# Designing a minibinder against a DsrE family protein

The target is a DsrE family protein from Ferroplasma sp.

Target sequence: MGSEDYLITLISGNDSTRVDEATIVATGLAEKMGATSVTLLFIGSSIETLNKYDPRSLIISTKIEELKKAKIKIMACPVAMEYYHITESDLLYYDCDKIPGGKVIADANKAGHTILTF

Starting binder sequence: SRSRVKRILKAALARLRDLQKSGNVVNEEVEEAIKEIEEILEQDADSDDDDEEEYLLNFLRDLFRRIRRRAA

Predicted complex (target, then binder):
Amino acid sequence: MGSEDYLITLISGNDSTRVDEATIVATGLAEKMGATSVTLLFIGSSIETLNKYDPRSLIISTKIEELKKAKIKIMACPVAMEYYHITESDLLYYDCDKIPGGKVIADANKAGHTILTF
Amino acid sequence: SRSRVKRILKAALARLRDLQKSGNVVNEEVEEAIKEIEEILEQDADSDDDDEEEYLLNFLRDLFRRIRRRAA
Repeated sequence: MGSEDYLITLISGNDSTRVDEATIVATGLAEKMGATSVTLLFIGSSIETLNKYDPRSLIISTKIEELKKAKIKIMACPVAMEYYHITESDLLYYDCDKIPGGKVIADANKAGHTILTF
Repeated sequence: SRSRVKRILKAALARLRDLQKSGNVVNEEVEEAIKEIEEILEQDADSDDDDEEEYLLNFLRDLFRRIRRRAA
């Protein structure tokens, strides 16, 4: 059985239950289903849920230790950050990878990763 | 969702205190908000209260916007 790599994309930040659901799926894939890698990519307005000055980010902040324990990678799209006027110092994860979302998705597709969208 | 409100309140306290330490925050308003949240948590607010969550998030949104503007 080959390794399984997942890219979970979050697009809209308007519904905090989507962030909850995405983190539950990510954690389940990493800890219970044996995924080799799980990445959460924030694009579009979902980038606002990573902004420490936006209370919508409080949902993911309750999950941070769980995500770190599961070794889930978090990526923030710098194009989305610019559009929503979010600086690197505004991010909950200052040291997360900041790669344009289109490139992350294209690379995952080329690598044969399973891509899920929330 | 009952435990979700309590999780949000605790996360809000942690966030507000971190923002104070970063030096980006006006102290009096943030300290009053922290005290109000602590009082809510002390009252054992395990009520089934979706309206309380929406009120809290709106209150925090206004507060965080003011904090961000002063930090800029």

All structures and binding effects described here come from computation, and none has been measured.

## Helix 1 and the loop that follows it

The first variant carries Ala11→Leu, Ser22→Asn, Asn24→Asp and Glu39→Gln. Compared with the reference, meaning the best design so far, it is predicted to enhance affinity. Leu11, in helix 1, presents a larger hydrophobic side chain to target Leu58, and Asp24, in the next loop, forms a salt bridge with target Lys52. Positions 22 and 39 make no lasting contact. Binder Arg15 gains a hydrogen bond to the backbone of target Ser57, while binder Ile8 leaves target Ile59. Either the packing or the charge pairing could be responsible. All four edits enter the reference.

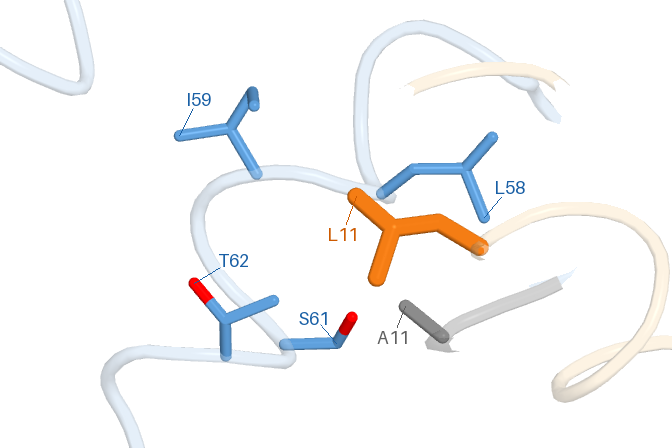
Ala11→Leu near target Leu58, Ile59, Ser61 and Thr62, with the old side chain in gray, the new one in orange and target residues in blue. These views use one predicted model apiece and draw its polar contacts as dashes; only those that persist from model to model count as bonds in the text.

## Helix 3 around target Pro55

Arg7→His, Leu11→Gln, Arg61→Tyr and Phe64→Ile appear to impair modelled binding severely. No reliable complex emerges, so only the old contacts offer clues. Glutamine puts a polar group where leucine met target Leu58, and isoleucine removes the helix 3 ring that lay against target Tyr53 and Pro55. Both plausibly weaken hydrophobic packing.

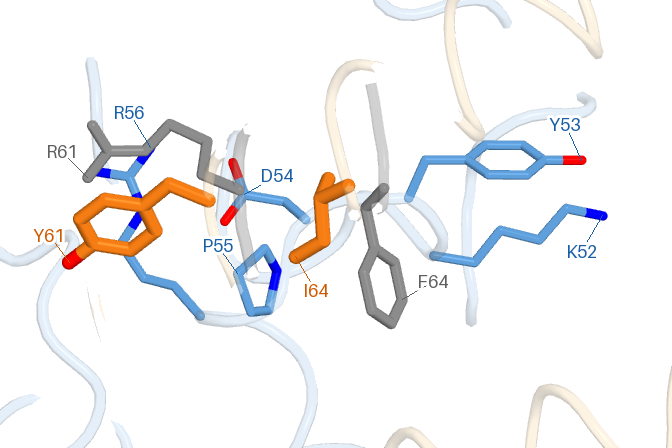
Phe64→Ile and Arg61→Tyr, laid onto the reference pose, with target Lys52 through Arg56.

With Ala33→Phe, Arg61→Ser and Ile67→Val, predicted affinity is lower than the reference's. Binder Ser61 still touches target Pro55 and removes a positive charge near target Arg56, but the shorter Val67 no longer reaches target Tyr53. Phe33 makes no stable contact. Binder Arg7 gains a hydrogen bond to target Thr62, while Arg15 loses its bond to the target Ser57 backbone. These losses may outweigh the relief from repulsion.

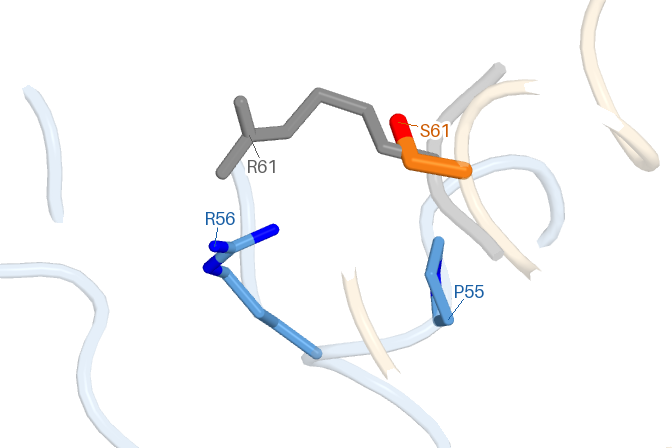
Arg61→Ser beside target Pro55 and Arg56.

For Ala12→Val, Asp24→Leu, Leu60→His and Arg65→Gln, the computed binding verdict is much worse. The binder finds no dependable placement. Leucine cannot keep the salt bridge to target Lys52, and histidine brings polarity to the spot where Leu60 covered target Pro55. Binder positions 12 and 65 only grazed the target, making them less obvious suspects.

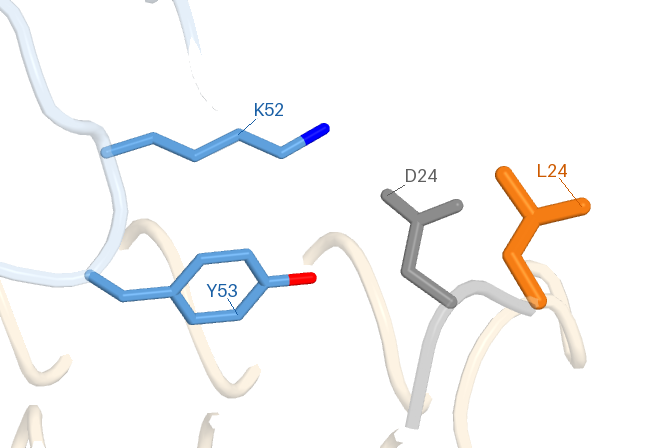
Asp24→Leu, laid onto the reference pose, near target Lys52 and Tyr53.

## The surface around target Lys52 and Tyr53

Together, Arg15→Gly, Leu19→Ile, Phe64→Tyr and Arg68→Ile are predicted to reduce affinity sharply, leaving the complex unresolved. In the reference, helix 1's Arg15 hydrogen-bonds to the backbones of target Lys52 and Ser57 and to the Ser57 and Ser61 side chains, while resting against Lys52, Leu58 and Leu92. Glycine offers none of this and tends to destabilize helices. Ile68 also cannot pair with target Asp90 as arginine did.

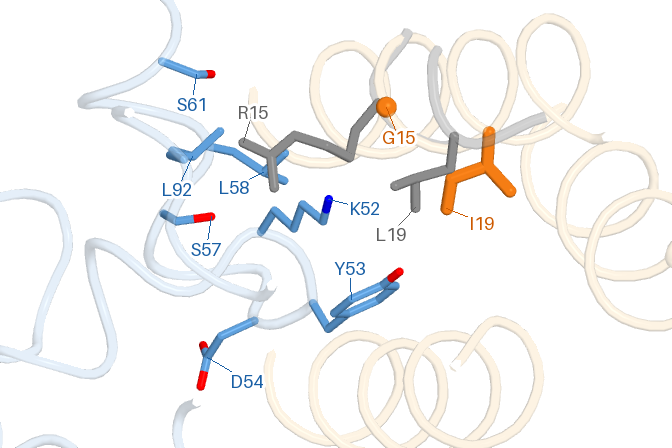
Arg15→Gly and Leu19→Ile, laid onto the reference pose, with target residues including Lys52, Tyr53, Ser57 and Ser61.

Leu19→Glu, Phe64→Tyr and Arg68→Phe appear to weaken predicted binding greatly. The binder's position is again uncertain, even with Arg15 present. Glutamate places a charge where leucine packed against target Lys52 and Tyr53, tyrosine adds a hydroxyl to a nonpolar contact, and phenylalanine cannot form the salt bridge to target Asp90. Their separate costs are unknown.

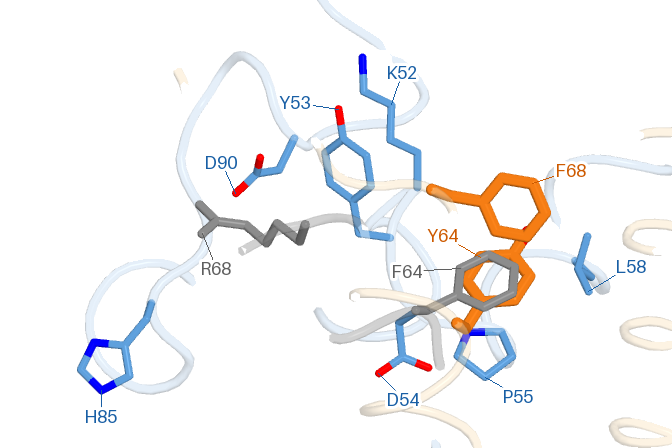
Phe64→Tyr and Arg68→Phe, with target residues including Tyr53, Pro55 and Asp90.

The variant with Arg4→Val, Arg15→Val and Phe64→Gln has far lower expected affinity. It yields no trustworthy arrangement. Binder Arg4 was peripheral, so the other edits are likelier causes: valine lacks the reach and hydrogen-bond donors of Arg15, and glutamine lacks the flat, nonpolar face that Phe64 offered target Tyr53 and Pro55.

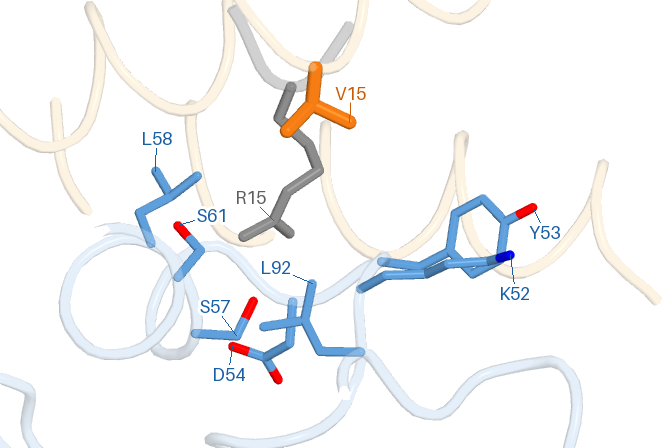
Arg15→Val, laid onto the reference pose, with target residues including Lys52, Ser57, Leu58 and Ser61.

Modelled binding after Leu19→Ala, Arg68→Val and Ala71→Ser is greatly worsened. No convincing complex forms. Binder Leu19 and Arg68 both lay against target Tyr53, which Ala71 just brushed. Shortening both long side chains probably uncovers that ring, and valine also forfeits the pairing with target Asp90.

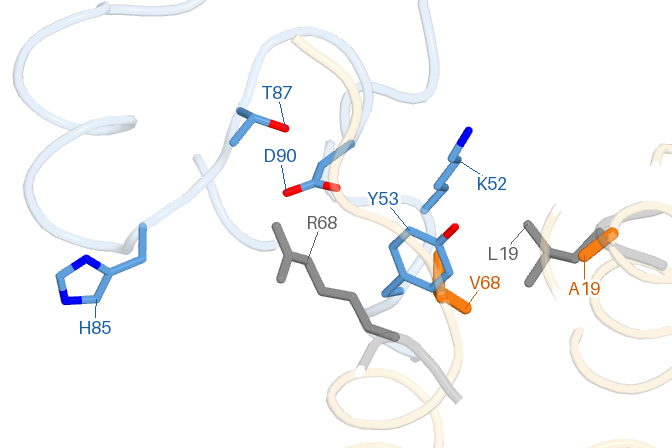
Arg68→Val and Leu19→Ala, laid onto the reference pose, with target residues including Lys52, Tyr53 and Asp90.

## Helix 2 and the loop that follows it

Glu29→Asp, Ile40→Lys and Asp51→Pro are predicted to enhance affinity over the reference. None of these binder positions holds a contact with the target before or after, so the contacts do not explain the gain. Lysine might suit solvent exposure on helix 2, or proline might stiffen the loop, but both ideas are conjecture. The three edits are carried forward.

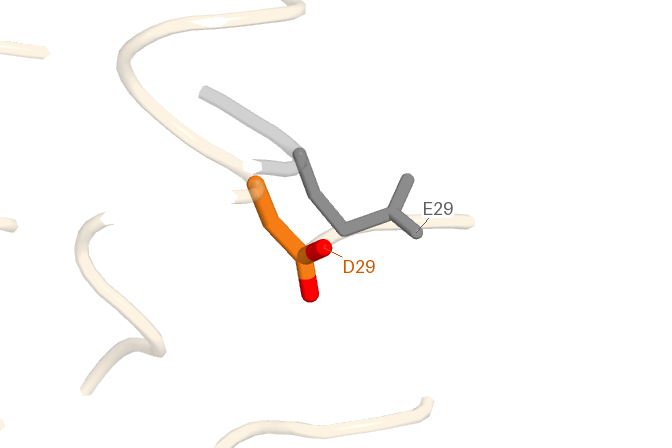
Glu29→Asp, with no target residue near enough to be drawn.

## Helices 1 and 3 along the interface

Arg7→Tyr, Leu57→Asn and Leu60→Val appear to impair computed binding heavily. Both helix 3 leucines had packed against target Pro55. Val60 still does, but polar Asn57 lets go, and Tyr7 only skims target Ser16. The binder shifts: its Leu11 leaves target Thr62 and picks up Pro55 and Arg56, Leu19 loses target Lys52, and Arg15 loses its bond to the target Ser57 backbone. Thinner cover over Pro55 may allow this slippage.

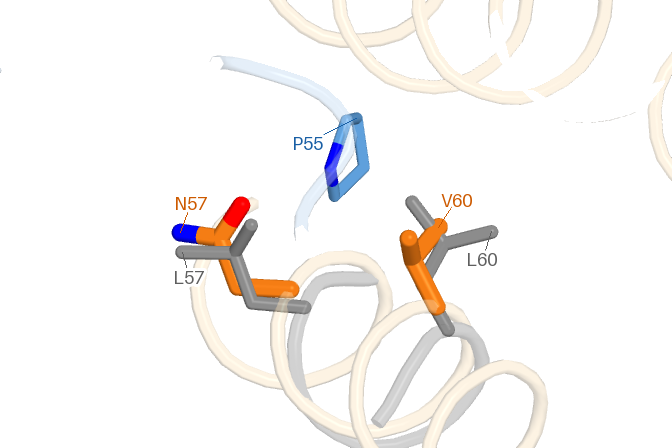
Leu60→Val and Leu57→Asn at target Pro55, with the old binder laid onto the new pose.

Predicted affinity with Arg4→Gly, Arg7→Lys and Glu53→Asp is far lower. The shorter Asp53 loses a hydrogen bond to target Ser16, which now bonds to the Gly4 backbone. Lys7 pairs with target Asp20 and touches Ile59. The binder moves, however, and its Arg15 gives up hydrogen bonds to the target Lys52 backbone and to Ser57. The new peripheral contacts seem a poor exchange for those central ones.

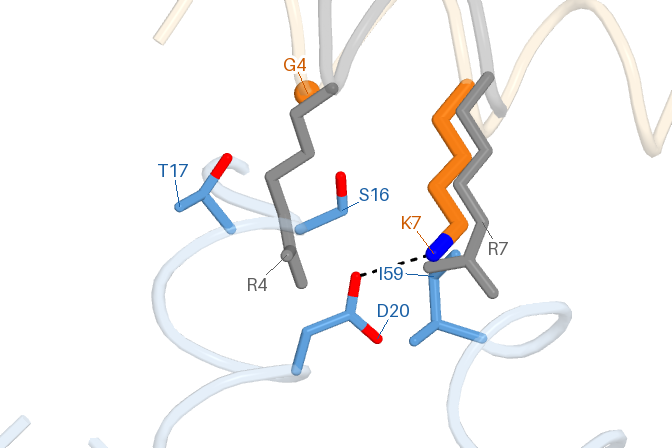
Arg7→Lys and Arg4→Gly near target Ser16, Thr17, Asp20 and Ile59, with the old binder laid onto the new pose.

The modelled verdict on Arg7→Thr, Glu53→Leu and Arg68→Met is much poorer binding. No placement is well supported. Leucine cannot hydrogen-bond to target Ser16. Methionine might imitate arginine's packing against target Tyr53, but has no charge for Asp90, suggesting that length alone may not suffice at binder position 68.

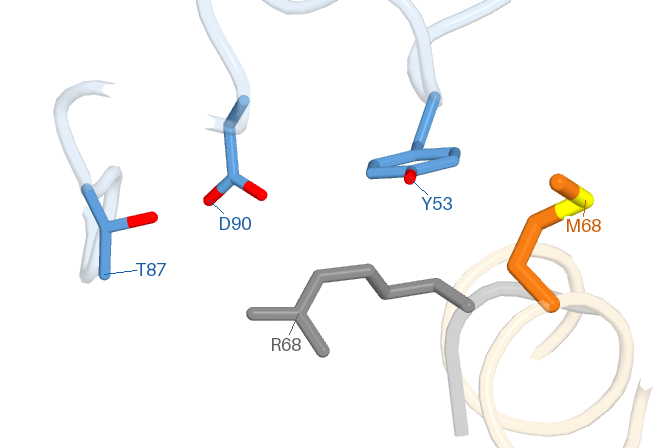
Arg68→Met near target Tyr53, Thr87 and Asp90.

Leu11→Glu, Asp24→Glu and Glu53→Trp are predicted to reduce affinity drastically, with no credible binding geometry. Binder Leu11 sat against target Leu58 and Thr62, where a carboxylate would probably be costly to bury. Glu24 keeps its charge but lengthens the side chain that paired with target Lys52, and bulky Trp53 replaces the partner of target Ser16.

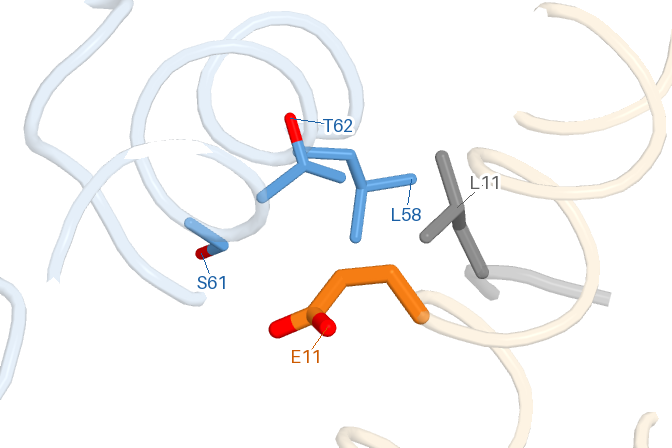
Leu11→Glu beside target Leu58, Ser61 and Thr62.

Arg4→Met, Arg15→Lys and Val25→Ile appear to undermine predicted binding badly. The complex is left ill-defined. Lysine retains the charge at binder position 15, but lacks the broad guanidinium group that lets arginine reach several acceptors at once. That is a plausible cause, although Ile25 also enlarges a loop residue touching target Tyr53.

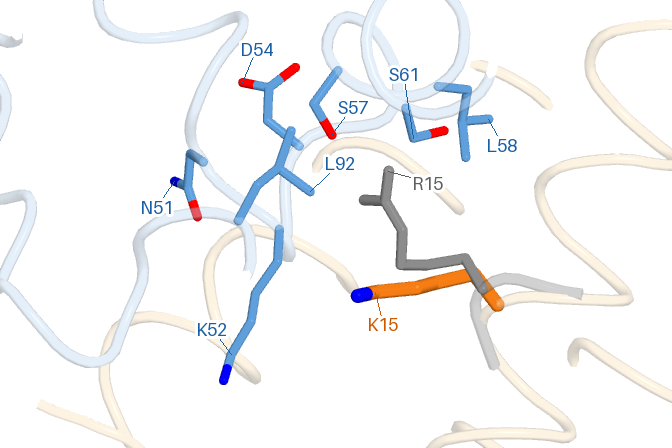
Arg15→Lys, laid onto the reference pose, with target residues including Lys52, Ser57 and Ser61.

## Helix 3 and target Asp54 to Arg56

With Ile8→Thr, Leu11→Ala, Arg61→Phe and Ile67→Arg, expected affinity falls far below the reference's. No clear pose results. Alanine shrinks the side chain that met target Leu58 and Thr62, phenylalanine may be too rigid for the space beside target Pro55, and Arg67 adds a charge at the edge of target Tyr53. None can be singled out.

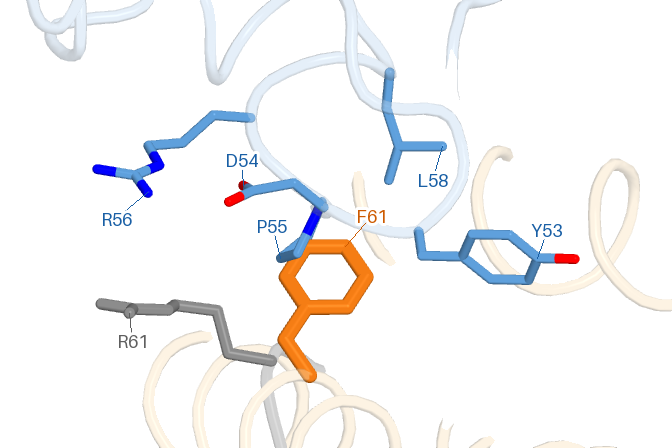
Arg61→Phe, laid onto the reference pose, with target residues including Asp54, Pro55 and Arg56.

For Leu57→Met, Arg61→Met and Ala71→Leu, computed binding is improved. Met57 keeps target Pro55 and extends to Arg56. Met61 removes the like charge near that arginine and packs along target Asp54, Pro55 and Arg56. Near the binder's C-terminus, Leu71 settles against target Tyr53, which alanine hardly reached. Flexible, nonpolar side chains seem to suit this surface, though the edits share the credit. All three join the reference.

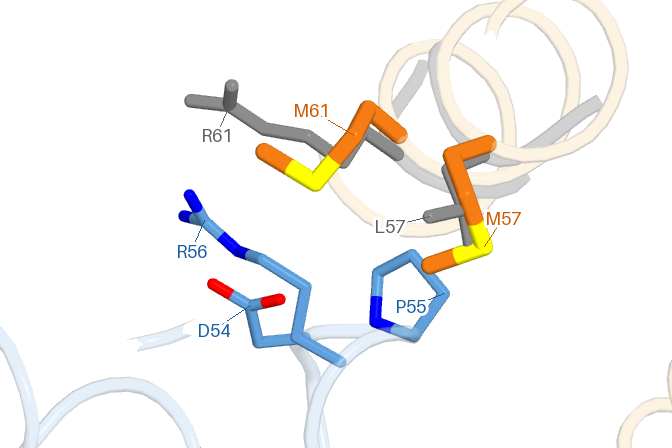
Arg61→Met and Leu57→Met against target Asp54, Pro55 and Arg56.

## Binder position 19 and its surroundings

Leu19→Phe, Glu54→Ala and Ala72→Gln are predicted to reduce affinity substantially. Phe19 touches target Lys52 and Tyr53 just as leucine did, and binder positions 54 and 72 stay off the interface. Binder Arg7 and Arg68 gain hydrogen bonds to target Thr62 and the His85 backbone, respectively. However, binder Val25 loses target Tyr53, and Arg15 loses its bond to the target Ser57 backbone. The larger ring may be displacing its neighbours.

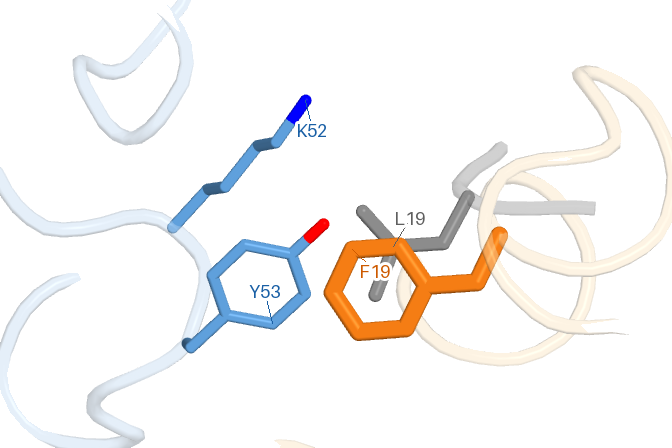
Leu19→Phe beside target Lys52 and Tyr53.

Arg7→Leu, Leu19→Phe and Ala72→Gln appear to impair modelled binding. Leu7 packs against target Thr62, and binder Arg4 reaches target Asp20 and Ile59, but the same Val25 and Arg15 contacts disappear. The drop is smaller than before, perhaps because of these added contacts or because binder Glu54 is retained.

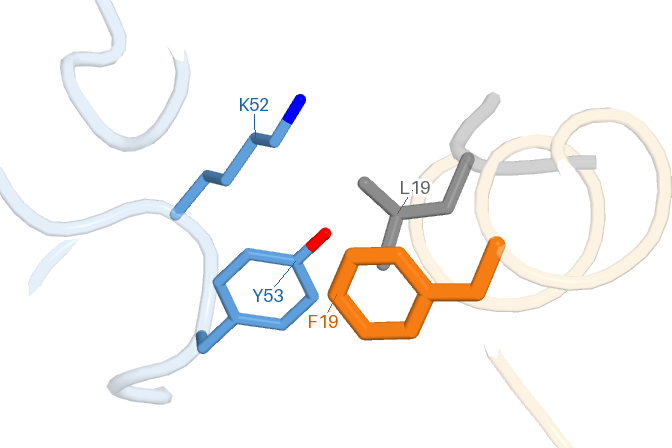
Leu19→Phe in this variant, with target Lys52 and Tyr53.

The variant with Leu19→Phe, Ile37→Val and Met61→Glu has lower predicted affinity. Glu61 touches only target Pro55, giving up methionine's packing on Asp54 and Arg56, and Val37 lies off the interface. Target Leu58 gains binder Ile8 but loses Leu11 and Arg15. Binder Arg4 pairs with target Asp20 while nearing the like-charged Lys63. Arg15 loses its bond to the target Ser57 backbone here, as in every Phe19 variant, which implicates the ring without isolating it.

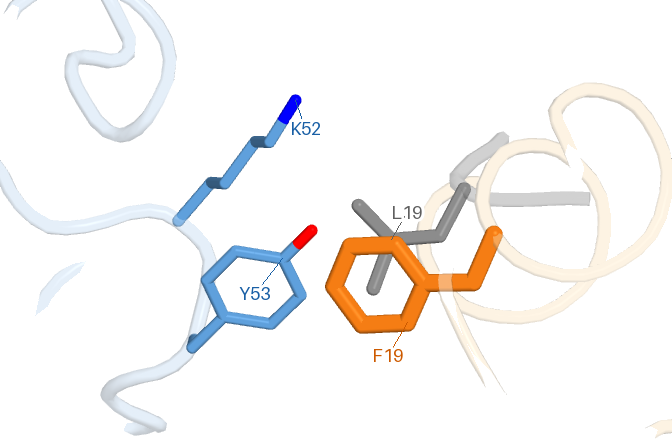
Leu19→Phe shown with target Lys52 and Tyr53.

## What the target wants from a binder

The best design overall combines Ala11→Leu, Ser22→Asn, Asn24→Asp, Glu29→Asp, Glu39→Gln, Ile40→Lys, Asp51→Pro, Leu57→Met, Arg61→Met and Ala71→Leu. It is predicted to bind far better than the starting design, and its interface is modelled with confidence.

Final binder sequence: SRSRVKRILKLALARLRDLQKNGDVVNEDVEEAIKEIEQKLEQDADSDDDPEEEYLMNFLMDLFRRIRRRLA

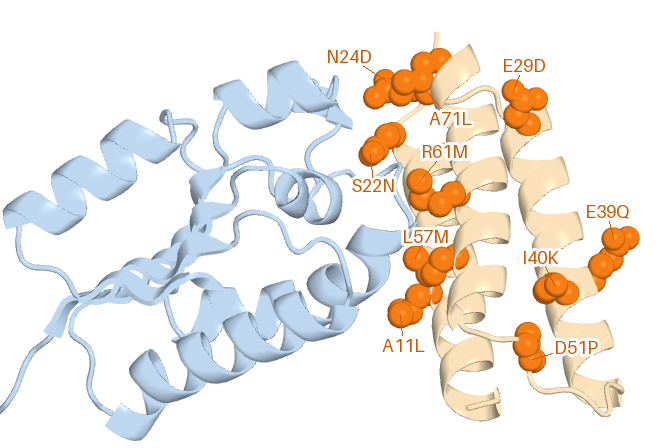
The final complex, with the target in pale blue, the binder in pale orange and side chains that differ from the start as orange spheres.

Because edits always came in groups, preferences at single positions are inferences. On helix 1, the predictions favor arginine at position 15, hydrogen-bonded to target Lys52, Ser57 and Ser61. Leucines flank it, with Leu11 against target Leu58 and Thr62, and Leu19 against target Lys52 and Tyr53.

On helix 3, they favor nonpolar cover for target Pro55 from Met57, Leu60, Met61 and Phe64, with the flexible methionines also reaching target Arg56. Target Tyr53 is best surrounded by binder Leu19, Val25, Phe64, Arg68 and Leu71, with Arg68 supplying a positive charge for target Asp90.

The predictions disfavor replacing binder Arg15, even with lysine, or removing the charge at position 68. They also count against small or polar residues at the hydrophobic contacts, aromatic rings at positions 19 and 61, and new peripheral contacts that come at the expense of Arg15's hydrogen bonds.